# Shaping an antibody against a cupin barrel protein

Our target is a Cupin 2 conserved barrel domain protein from Pseudomonadota, and our binder is an antibody Fv with chains VH and VL. The structures are all modeled, so every effect on binding is a prediction and never a measurement.

Target sequence: MHRDEFLAALSSEGFNEVVTVTREPNVALDLHAHPFEAKALILEGNLTIRTGRTDDDARTYSAGDVFHLAANIEHSEQYGPEGVSYLVGRK

Starting design: VH: QVQLLESGGGLVQPGGSLRLSCAASGFTFSRYFMSWVRQAPGKGLEWVSGILAFRRSTYYADSVKGRFTISRDNSKNTLYLQMNSLRAEDTAVYYCARIDDDEGRRPYFDYWGQGTLVTVSS VL: QSVLTQPPSASGTPGQRVTISCSGSSSILGLSAVSWYQQLPGTAPKLLIYKNNERPSGVPDRFSGSKSGTSASLAISGLQSEDEADYYCSAEDLSKDTWVFGGGTKLTVL

This is the structural model for those sequences.
């Protein structure tokens, strides 16, 4: 998905807190949750998100991919060897 | 006590080059995005350039793209701006500014240096 | 022309409330948080408001910010002579990975 299409989609879906996030290579965030819904477009690098109880629920997202997390879903994050940059909307 | 101290400004002729430095202290420099913002005499603020904490990406305003190069030396806690092919319209006070790190977000400039004056004149 | 539009000047007398507007496109102010900067004469800018309406430590609560749609506003209540300064709004241009500033507002305290 292109950046402009994604930003237009966030606006039409009522996301009004949009930021660019950049993360360091090879770093992980342990299991956590947020009280907000998040929708993100990967710009550069890659990000692996694990939801649920096992590592088998992991998904890796790369440039052009979109991920979507409902509020309060427990997950962990692993950043790839080049780090990751993404646009994220929250509501 | 975050401190940012710019240096390297001065008088230069059009077409010339100049390198600005910003010495940082009071925080873990390697973890913060850094930026240059300039202000022409009697004018408003203009964002010039930014650099990621781990030097993966650099960003430039269209007005300086291809002429200016931002860089950093994390071992010396120093931010740089190499300015080439200088023009009269580059005359300004150049500020070093820190971008607040909120989980990798880059929303605002929380600390500024005192600035260094660059004058481009024949 | 600046991507963020501010009035070039504003004025008030001590004790009054003054507002300074900042307007931009839906692609910038509709999505990005606004920050505000105060620049006293002859000094560097200082962060005044971030995340639309948050104040850093040390900024008096008579300064407040808001954003609605493509418009943002800085309000100064109980105006004081030391508030005479230039005020700039700023936001990220998410489509370009750049930052933009408003043209600035010169506030005069009469």
């Amino acid at each position: 998905m292109h950046r402009d299409e994604f930003l237009a989609a966030l606006s039409s879906e009522g996301f009004n807190e949009v930021v660019t996030v950049t993360r360091e290579p090879n770093v992980a965030l342990d299991l956590h949750a947020h009280p907000f819904e998040a929708k993100a477009l990967i710009l550069e690098g890659n990000l692996t998100i694990r939801t649920g109880r096992t590592d088998d629920d992991a998904r890796t997202y790369s440039a052009g991919d979109v991920f979507h997390l409902a509020a309060n879903i427990e997950h962990s994050e692993q950043y790839g060897p080049e780090g990751v940059s993404y646009l994220v909307g929250r509501k | 006590q975050v401190q940012l101290l710019e240096s390297g400004g001065g008088l230069v002729q059009p077409g010339g080059s100049l390198r600005l430095s910003c010495a940082a202290s009071g925080f873990t420099f390697s973890r913060y995005f850094m930026s240059w913002v300039r202000q022409a005499p009697g004018k408003g603020l203009e964002w010039v350039s930014g650099i990621l904490a781990f030097r993966r990406s650099t960003y430039y305003a269209d007005s300086v793209k291809g002429r200016f190069t931002i860089s950093r030396d994390n071992s010396k806690n120093t931010l740089y701006l190499q300015m080439n092919s200088l023009r009269a319209e580059d005359t300004a006070v150049y500020y070093c500014a820190r971008i607040d790190d909120d989980e990798g977000r880059r929303p605002y400039f929380d600390y500024w240096g005192q600035g260094t004056l660059v004058t481009v004149s024949s | 022309q600046s991507v963020l539009t501010q009035p070039p000047s504003a004025s008030g007398t001590p004790g009054q409330r003054v507002t300074i507007s900042c307007s931009g496109s839906s692609s910038i102010l509709g999505l990005s948080a606004v920050s505000w900067y105060q620049q006293l004469p002859g000094t560097a800018p200082k962060l005044l408001i971030y995340k639309n309406n948050e104040r850093p430590s040390g900024v008096p609560d008579r300064f407040s910010g808001s954003k609605s749609g493509t418009s943002a506003s800085l309000a100064i209540s109980g105006l004081q002579s030391e508030d005479e300064a230039d005020y700039y709004c700023s936001a990220e241009d998410l489509s370009k990975d750049t930052w933009v500033f408003g043209g600035g507002t010169k506030l005069t305290v009469l």

Numbering is sequential along each chain. Binder residues carry VH or VL, and all others belong to the target.

The starting design lies along the target strand from Glu17 to Arg23. At one end, VL Leu31 and VL Leu94 rest against Val18 and the helix residue Leu7, while VL Asp97 forms a salt bridge with Arg3. CDR-H3 follows the strand, making backbone hydrogen bonds to Thr22 and Arg23. At the other end, VH Phe54 covers Thr22 through Pro25.

Each step is made on the baseline, the best design so far, and compared with it.

## CDR-H2 near Thr22 and Glu44

Problem: If VH Leu52 to Glu were the only difference from the starting design, would predicted binding remain the same?

Solution: No, it would increase. This CDR-H2 position only grazes target Thr22, before and after. Meanwhile VH Phe33 lets go of Thr22, and VH Phe54 of Arg23 and Pro25. A polar side chain may suit the neighborhood of a threonine hydroxyl, but these contacts do not explain the gain. VH Glu52 joins the baseline.

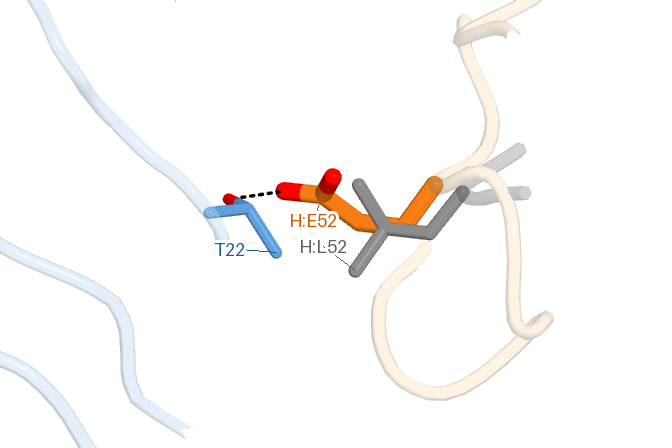
VH Leu52 to Glu beside target Thr22, with the old side chain in gray, the new one in orange and the target in blue. In every panel, a dashed line is a polar contact in that particular model; some don't hold up in repeat predictions, and the text doesn't count them.

Problem: How would you summarize the predicted consequence of VH Ser57 to Asp?

Solution: Binding is unaltered. The serine, also in CDR-H2, hydrogen-bonds to target Glu44, whereas aspartate puts one negative charge near another. We might expect a penalty, so perhaps this contact matters little. The baseline keeps its serine.

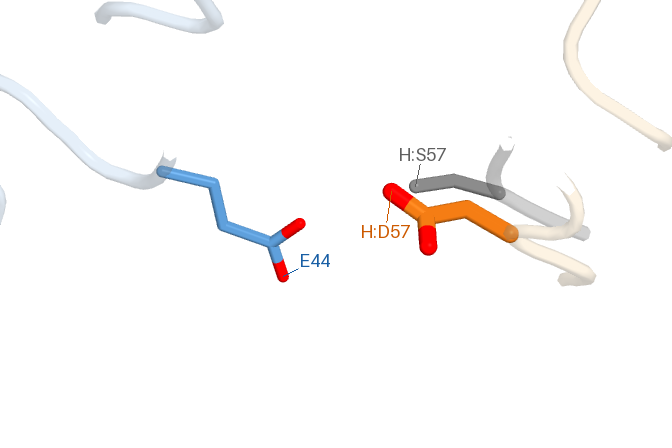
VH Ser57 to Asp with target Glu44.

## VL between the helix and the strand

Problem: What does VL Leu31 to Tyr do to binding in the model?

Solution: It weakens it. In CDR-L1, leucine touches target Leu7, Ser11 and Val18 and shares a backbone hydrogen bond with Val18. Tyrosine touches the same residues but trades that bond for one to the Leu7 backbone, and VH Phe54 picks up contact with Thr22. The rigid ring may sit less comfortably here than an aliphatic chain. Leucine stays.

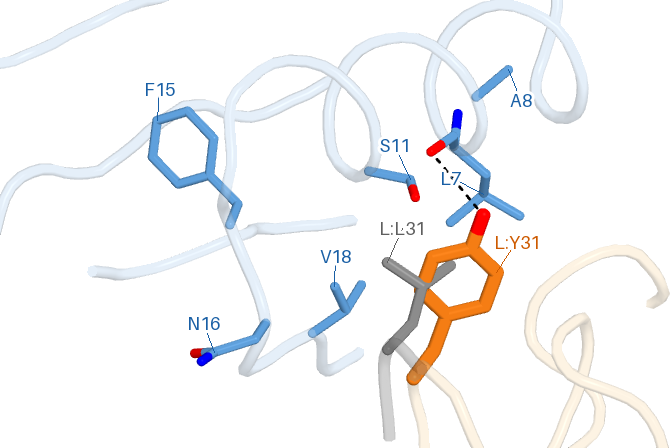
VL Leu31 to Tyr among target Leu7, Ser11 and Val18.

Problem: With VL Leu94 to Asp, is predicted binding tightened or loosened?

Solution: Greatly loosened, by the look of it, and the model cannot place the antibody reliably. This CDR-L3 leucine nestles among target Leu7, Val18, Val19 and Leu87, with its backbone bonded to Arg3. Such a hydrophobic pocket would presumably offer a carboxylate nothing in exchange for the water it sheds. The mutation is dropped.

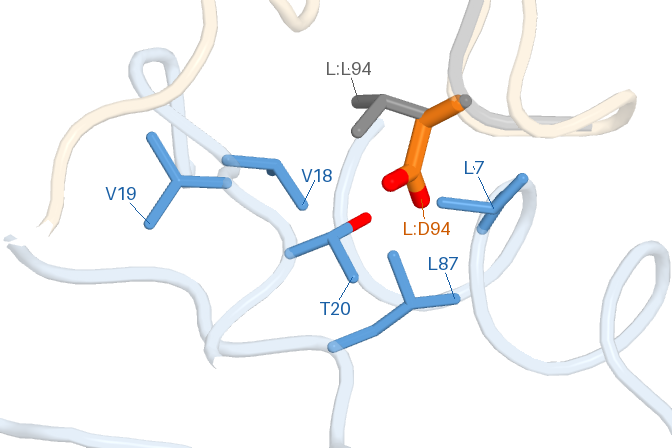
VL Leu94 to Asp, overlaid on the earlier pose near target Leu7, Val18, Val19 and Leu87.

Problem: Is it true that VL Leu31 to Met would leave predicted binding unaffected?

Solution: Yes, essentially. Methionine preserves the leucine's contacts, including the backbone bond to target Val18, and also reaches Leu10. Elsewhere, VH Arg55 settles against Thr22. A flexible nonpolar chain seems a fair substitute, but the extra contacts bring no advantage, so the baseline stands.

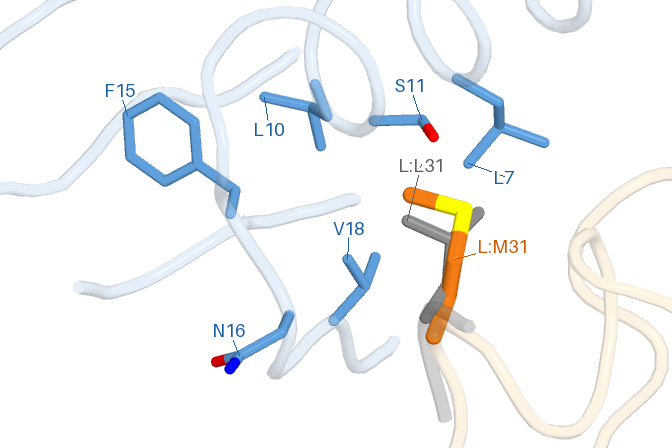
VL Leu31 to Met with target Leu7, Leu10, Ser11 and Val18.

Problem: If we combined VH Glu103 to Gln, VH Gly104 to Asn and VL Leu94 to Ala, would modeled binding remain the same?

Solution: No, it would fall sharply, leaving no dependable pose. Alanine probably underfills the leucine's pocket. The two CDR-H3 positions have been making backbone bonds to target Arg23 and Thr22, and replacing a glycine can restrict a loop's shape. We cannot apportion the blame, and none is kept.

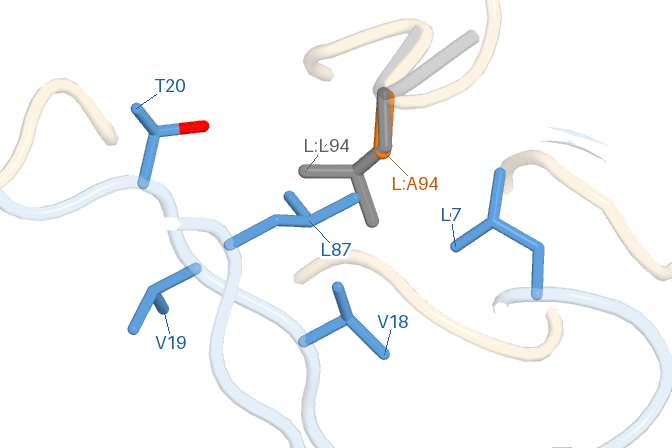
VL Leu94 to Ala with target Leu7, Val18, Val19 and Leu87.

Problem: What binding consequence do you expect from VL Leu94 to Phe?

Solution: The prediction is enhanced binding. Phenylalanine retains the backbone bond to target Arg3 and the same hydrophobic neighbors, which its larger ring may cover more fully.

The wider interface shifts too. The VH Glu103 backbone switches from Arg23 to Arg90, VH Arg106 pairs with Glu17, and VH Arg55 meets Thr22. The hydrogen bonds from VH Ser57 to Glu44 and VL Leu31 to Val18 disappear. Some of the gain may therefore be indirect. VL Phe94 enters the baseline.

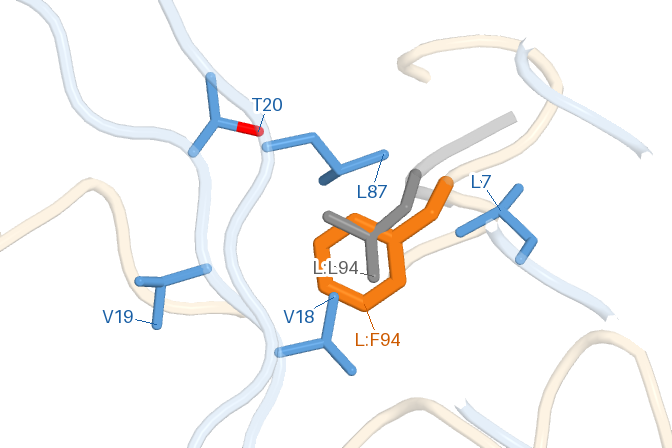
VL Leu94 to Phe among target Leu7, Val18, Val19 and Leu87.

## The two ends of the interface

Problem: What do VH Ala53 to Pro, VH Phe54 to Tyr and VL Asp97 to Ala together do to predicted binding?

Solution: Nothing notable; it holds steady. VH position 53 has no lasting target contact in either form, and the tyrosine keeps Thr22 and Glu24 but loses Arg23. Alanine gives up the salt bridge to Arg3, while VL Leu31 regains its bond to Val18. The salt bridge looks dispensable here, although compensation is possible. The baseline is unchanged.

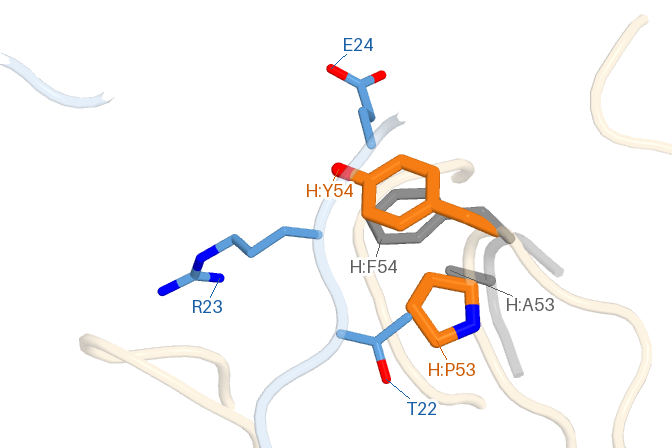
VH Phe54 to Tyr and VH Ala53 to Pro near target Thr22, Arg23 and Glu24.

Problem: Does VL Phe94 to Trp tighten or loosen the modeled binding?

Solution: It appears to loosen it severely, and no trustworthy pose emerges. Tryptophan's double ring is probably too large for the space phenylalanine occupies among target Leu7, Val18, Val19 and Leu87. Even a hydrophobic pocket has a size limit. Phenylalanine stays.

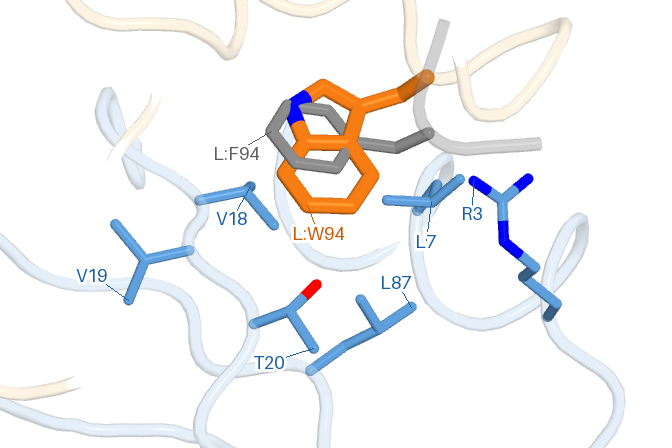
VL Phe94 to Trp with target Arg3, Leu7, Val18, Val19 and Leu87.

Problem: Would VL Ala33 to Pro leave predicted binding unaffected?

Solution: No, it would drop. The alanine has no steady target contact, and proline merely brushes Val18, which explains little. Proline restricts the backbone and removes its amide hydrogen, so it may distort CDR-L1. We keep alanine.

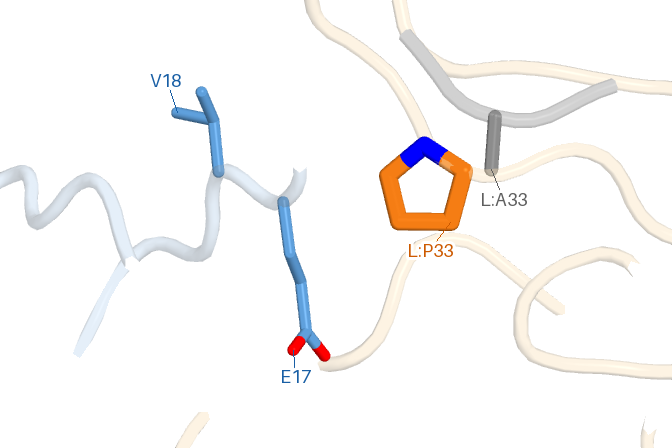
VL Ala33 to Pro near target Glu17 and Val18.

Problem: If VH Phe54 to Tyr were the only change to the baseline, would predicted binding remain the same?

Solution: Yes, it would. The ring still lies on target Arg23 and Glu24, though it leaves Thr22. The added hydroxyl finds no hydrogen-bond partner on the target, which may be why the two rings perform alike. The mutation is not adopted at this step.

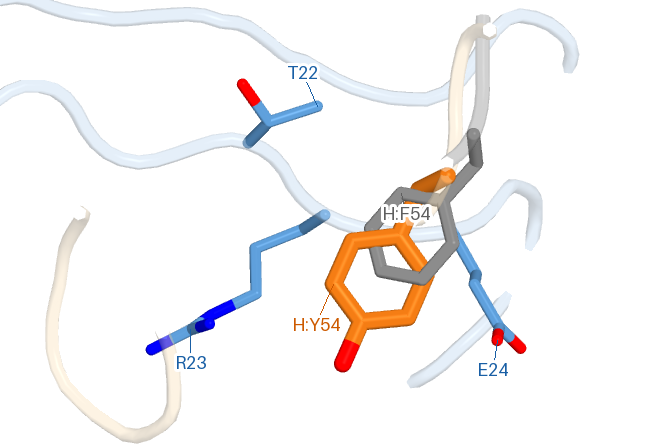
VH Phe54 to Tyr beside target Thr22, Arg23 and Glu24.

Problem: How would you sum up the predicted effect of VH Phe54 to Tyr with VL Ser32 to Ala and VL Ala33 to Pro?

Solution: Binding is greatly reduced. The tyrosine exchanges target Thr22 for Pro25, and both CDR-L1 positions, previously without steady contact, skim Val18. VH Arg55 leaves Thr22 and pairs with Glu82, VH Ser57 bonds to Glu44, and VH Glu52 comes near that same acid. CDR-H3 loses its backbone bonds from VH Glu103 to Arg90 and VH Arg105 to Thr20.

Since tyrosine alone is neutral and proline alone is harmful, suspicion falls on CDR-L1, though the proline does not account for a loss this large by itself. All are discarded.

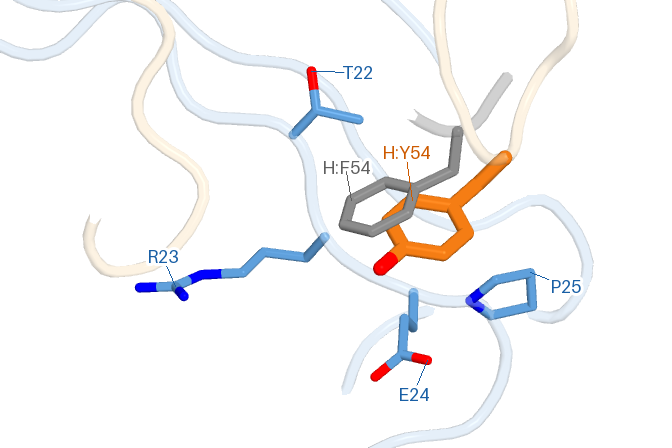
VH Phe54 to Tyr with target Thr22, Arg23, Glu24 and Pro25.

Problem: What happens to modeled binding with VH Arg55 to Tyr, VL Leu31 to His and VL Asp97 to Ala?

Solution: It weakens drastically, and the pose becomes uncertain. In the baseline, VH Arg55 rests on target Thr22, forms a salt bridge with Glu44 and bonds to the Glu82 backbone. Tyrosine cannot supply that positive charge. Histidine brings a polar ring to the surface around Leu7 and Val18, and alanine cannot pair with Arg3. Both ends are disturbed at once, so no single cause stands out. The baseline holds.

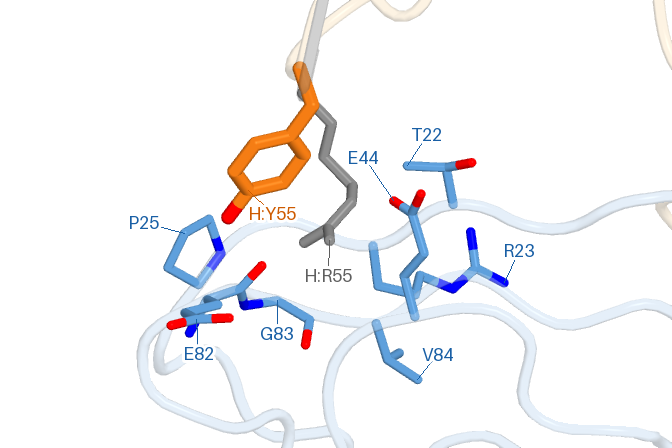
VH Arg55 to Tyr, overlaid on the earlier pose near target Thr22, Glu44 and Glu82.

## CDR-H3 along the strand

Problem: With VH Arg105 to Leu, VH Arg106 to Tyr and VL Phe94 to Leu, is predicted binding tightened or loosened?

Solution: Seemingly neither. VH Leu105 keeps the arginine's packing and backbone bond with target Thr20. VH Tyr106 gives up the Glu17 salt bridge but lies against Glu17 and Val19, and it replaces a like-charge encounter with Arg90 by a hydrogen bond.

VL Leu94 loses touch with Val19 and Leu87, while backbone bonds appear from VH Asp102 to Arg23 and VL Leu31 to Val18. Gains and losses may cancel, and nothing is carried forward.

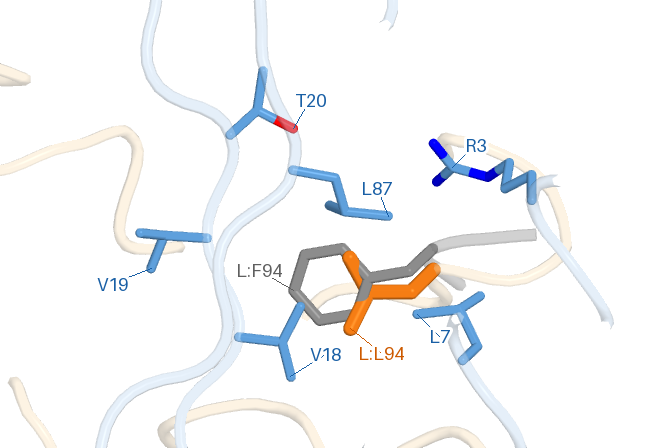
VL Phe94 to Leu among target Leu7, Val18, Val19 and Leu87.

Problem: Is it true that VH Phe54 to Tyr, VH Asp100 to Pro and VL Trp99 to Tyr would together leave predicted binding unaffected?

Solution: No, it would rise. VH Tyr54 covers target Thr22, Arg23 and Glu24 just as phenylalanine does. The other positions, in CDR-H3 and CDR-L3, make no steady target contact before or after, so the contacts offer no explanation. Because VH Tyr54 alone is neutral, the other mutations probably contribute, perhaps by shaping the loops, but neither is isolated. All three join the baseline.

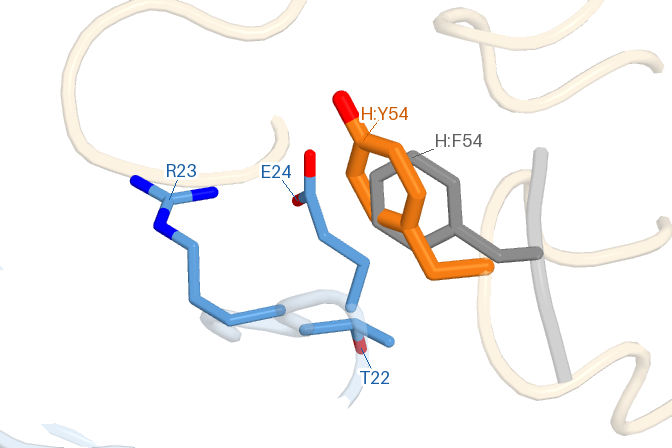
VH Phe54 to Tyr against target Thr22, Arg23 and Glu24.

Problem: If we introduced VH Ile99 to His, VH Arg105 to Val and VL Ala33 to Pro, would predicted binding remain the same?

Solution: No, it would decrease. VH position 99 remains without steady contact, and VL Pro33 grazes target Glu17 through Val19. VH Val105 moves to Val19 and loses the backbone bond to Thr20.

The links from VH Glu103 to Arg90, VH Arg106 to Glu17 and VH Tyr54 to Thr22 also go, while those residues' neighborhoods rearrange: VH Glu103 bonds to Arg23, VH Tyr54 reaches Pro25 and VH Ser57 bonds to Glu44. CDR-H3 may have slipped along the strand, but the proline is unfavorable even alone, so we cannot single out valine. None is kept.

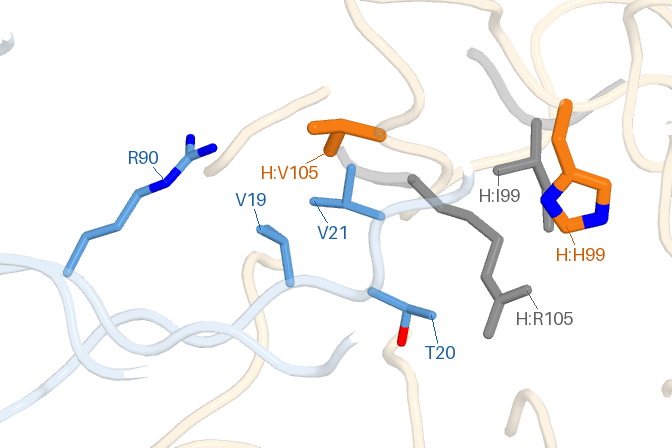
VH Arg105 to Val and VH Ile99 to His near target Val19, Thr20, Val21 and Arg90.

## What this target wants

The best design carries VH Leu52 to Glu, VH Phe54 to Tyr, VH Asp100 to Pro, VL Leu94 to Phe and VL Trp99 to Tyr. It is predicted to bind far better than the start, with moderate confidence in the modeled interface.

Final design: VH: QVQLLESGGGLVQPGGSLRLSCAASGFTFSRYFMSWVRQAPGKGLEWVSGIEAYRRSTYYADSVKGRFTISRDNSKNTLYLQMNSLRAEDTAVYYCARIPDDEGRRPYFDYWGQGTLVTVSS VL: QSVLTQPPSASGTPGQRVTISCSGSSSILGLSAVSWYQQLPGTAPKLLIYKNNERPSGVPDRFSGSKSGTSASLAISGLQSEDEADYYCSAEDFSKDTYVFGGGTKLTVL

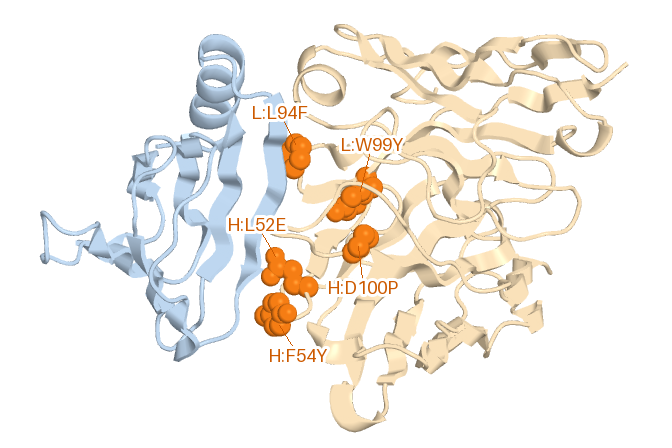
The whole final complex, with the target in pale blue, the binder in pale orange and the side chains that differ from the start as orange spheres.

Above all, the predictions favor a well-sized hydrophobic residue at VL 94, among target Leu7, Val18, Val19 and Leu87. Phenylalanine does best and leucine is workable, while aspartate and tryptophan are to be avoided. Nearby, they favor leucine or methionine over tyrosine at VL 31, and alanine over proline at VL 33. VL Asp97 pairs with Arg3, but that bridge may be optional.

Along the strand, the favored design bonds the VH 105 backbone to Thr20, which either arginine or leucine can do. It also has salt bridges from VH Arg106 to Glu17 and VH Asp101 to Arg23. VH Pro100 and VL Tyr99 are favored as part of a combination, without steady target contact.

At the far end, the predictions favor VH Glu52, which hydrogen-bonds to Thr22 in the final model, and either phenylalanine or tyrosine at VH 54 over Thr22 to Glu24. VH Arg55 complements the acidic Glu44 and looks worth keeping, although it is never changed on its own.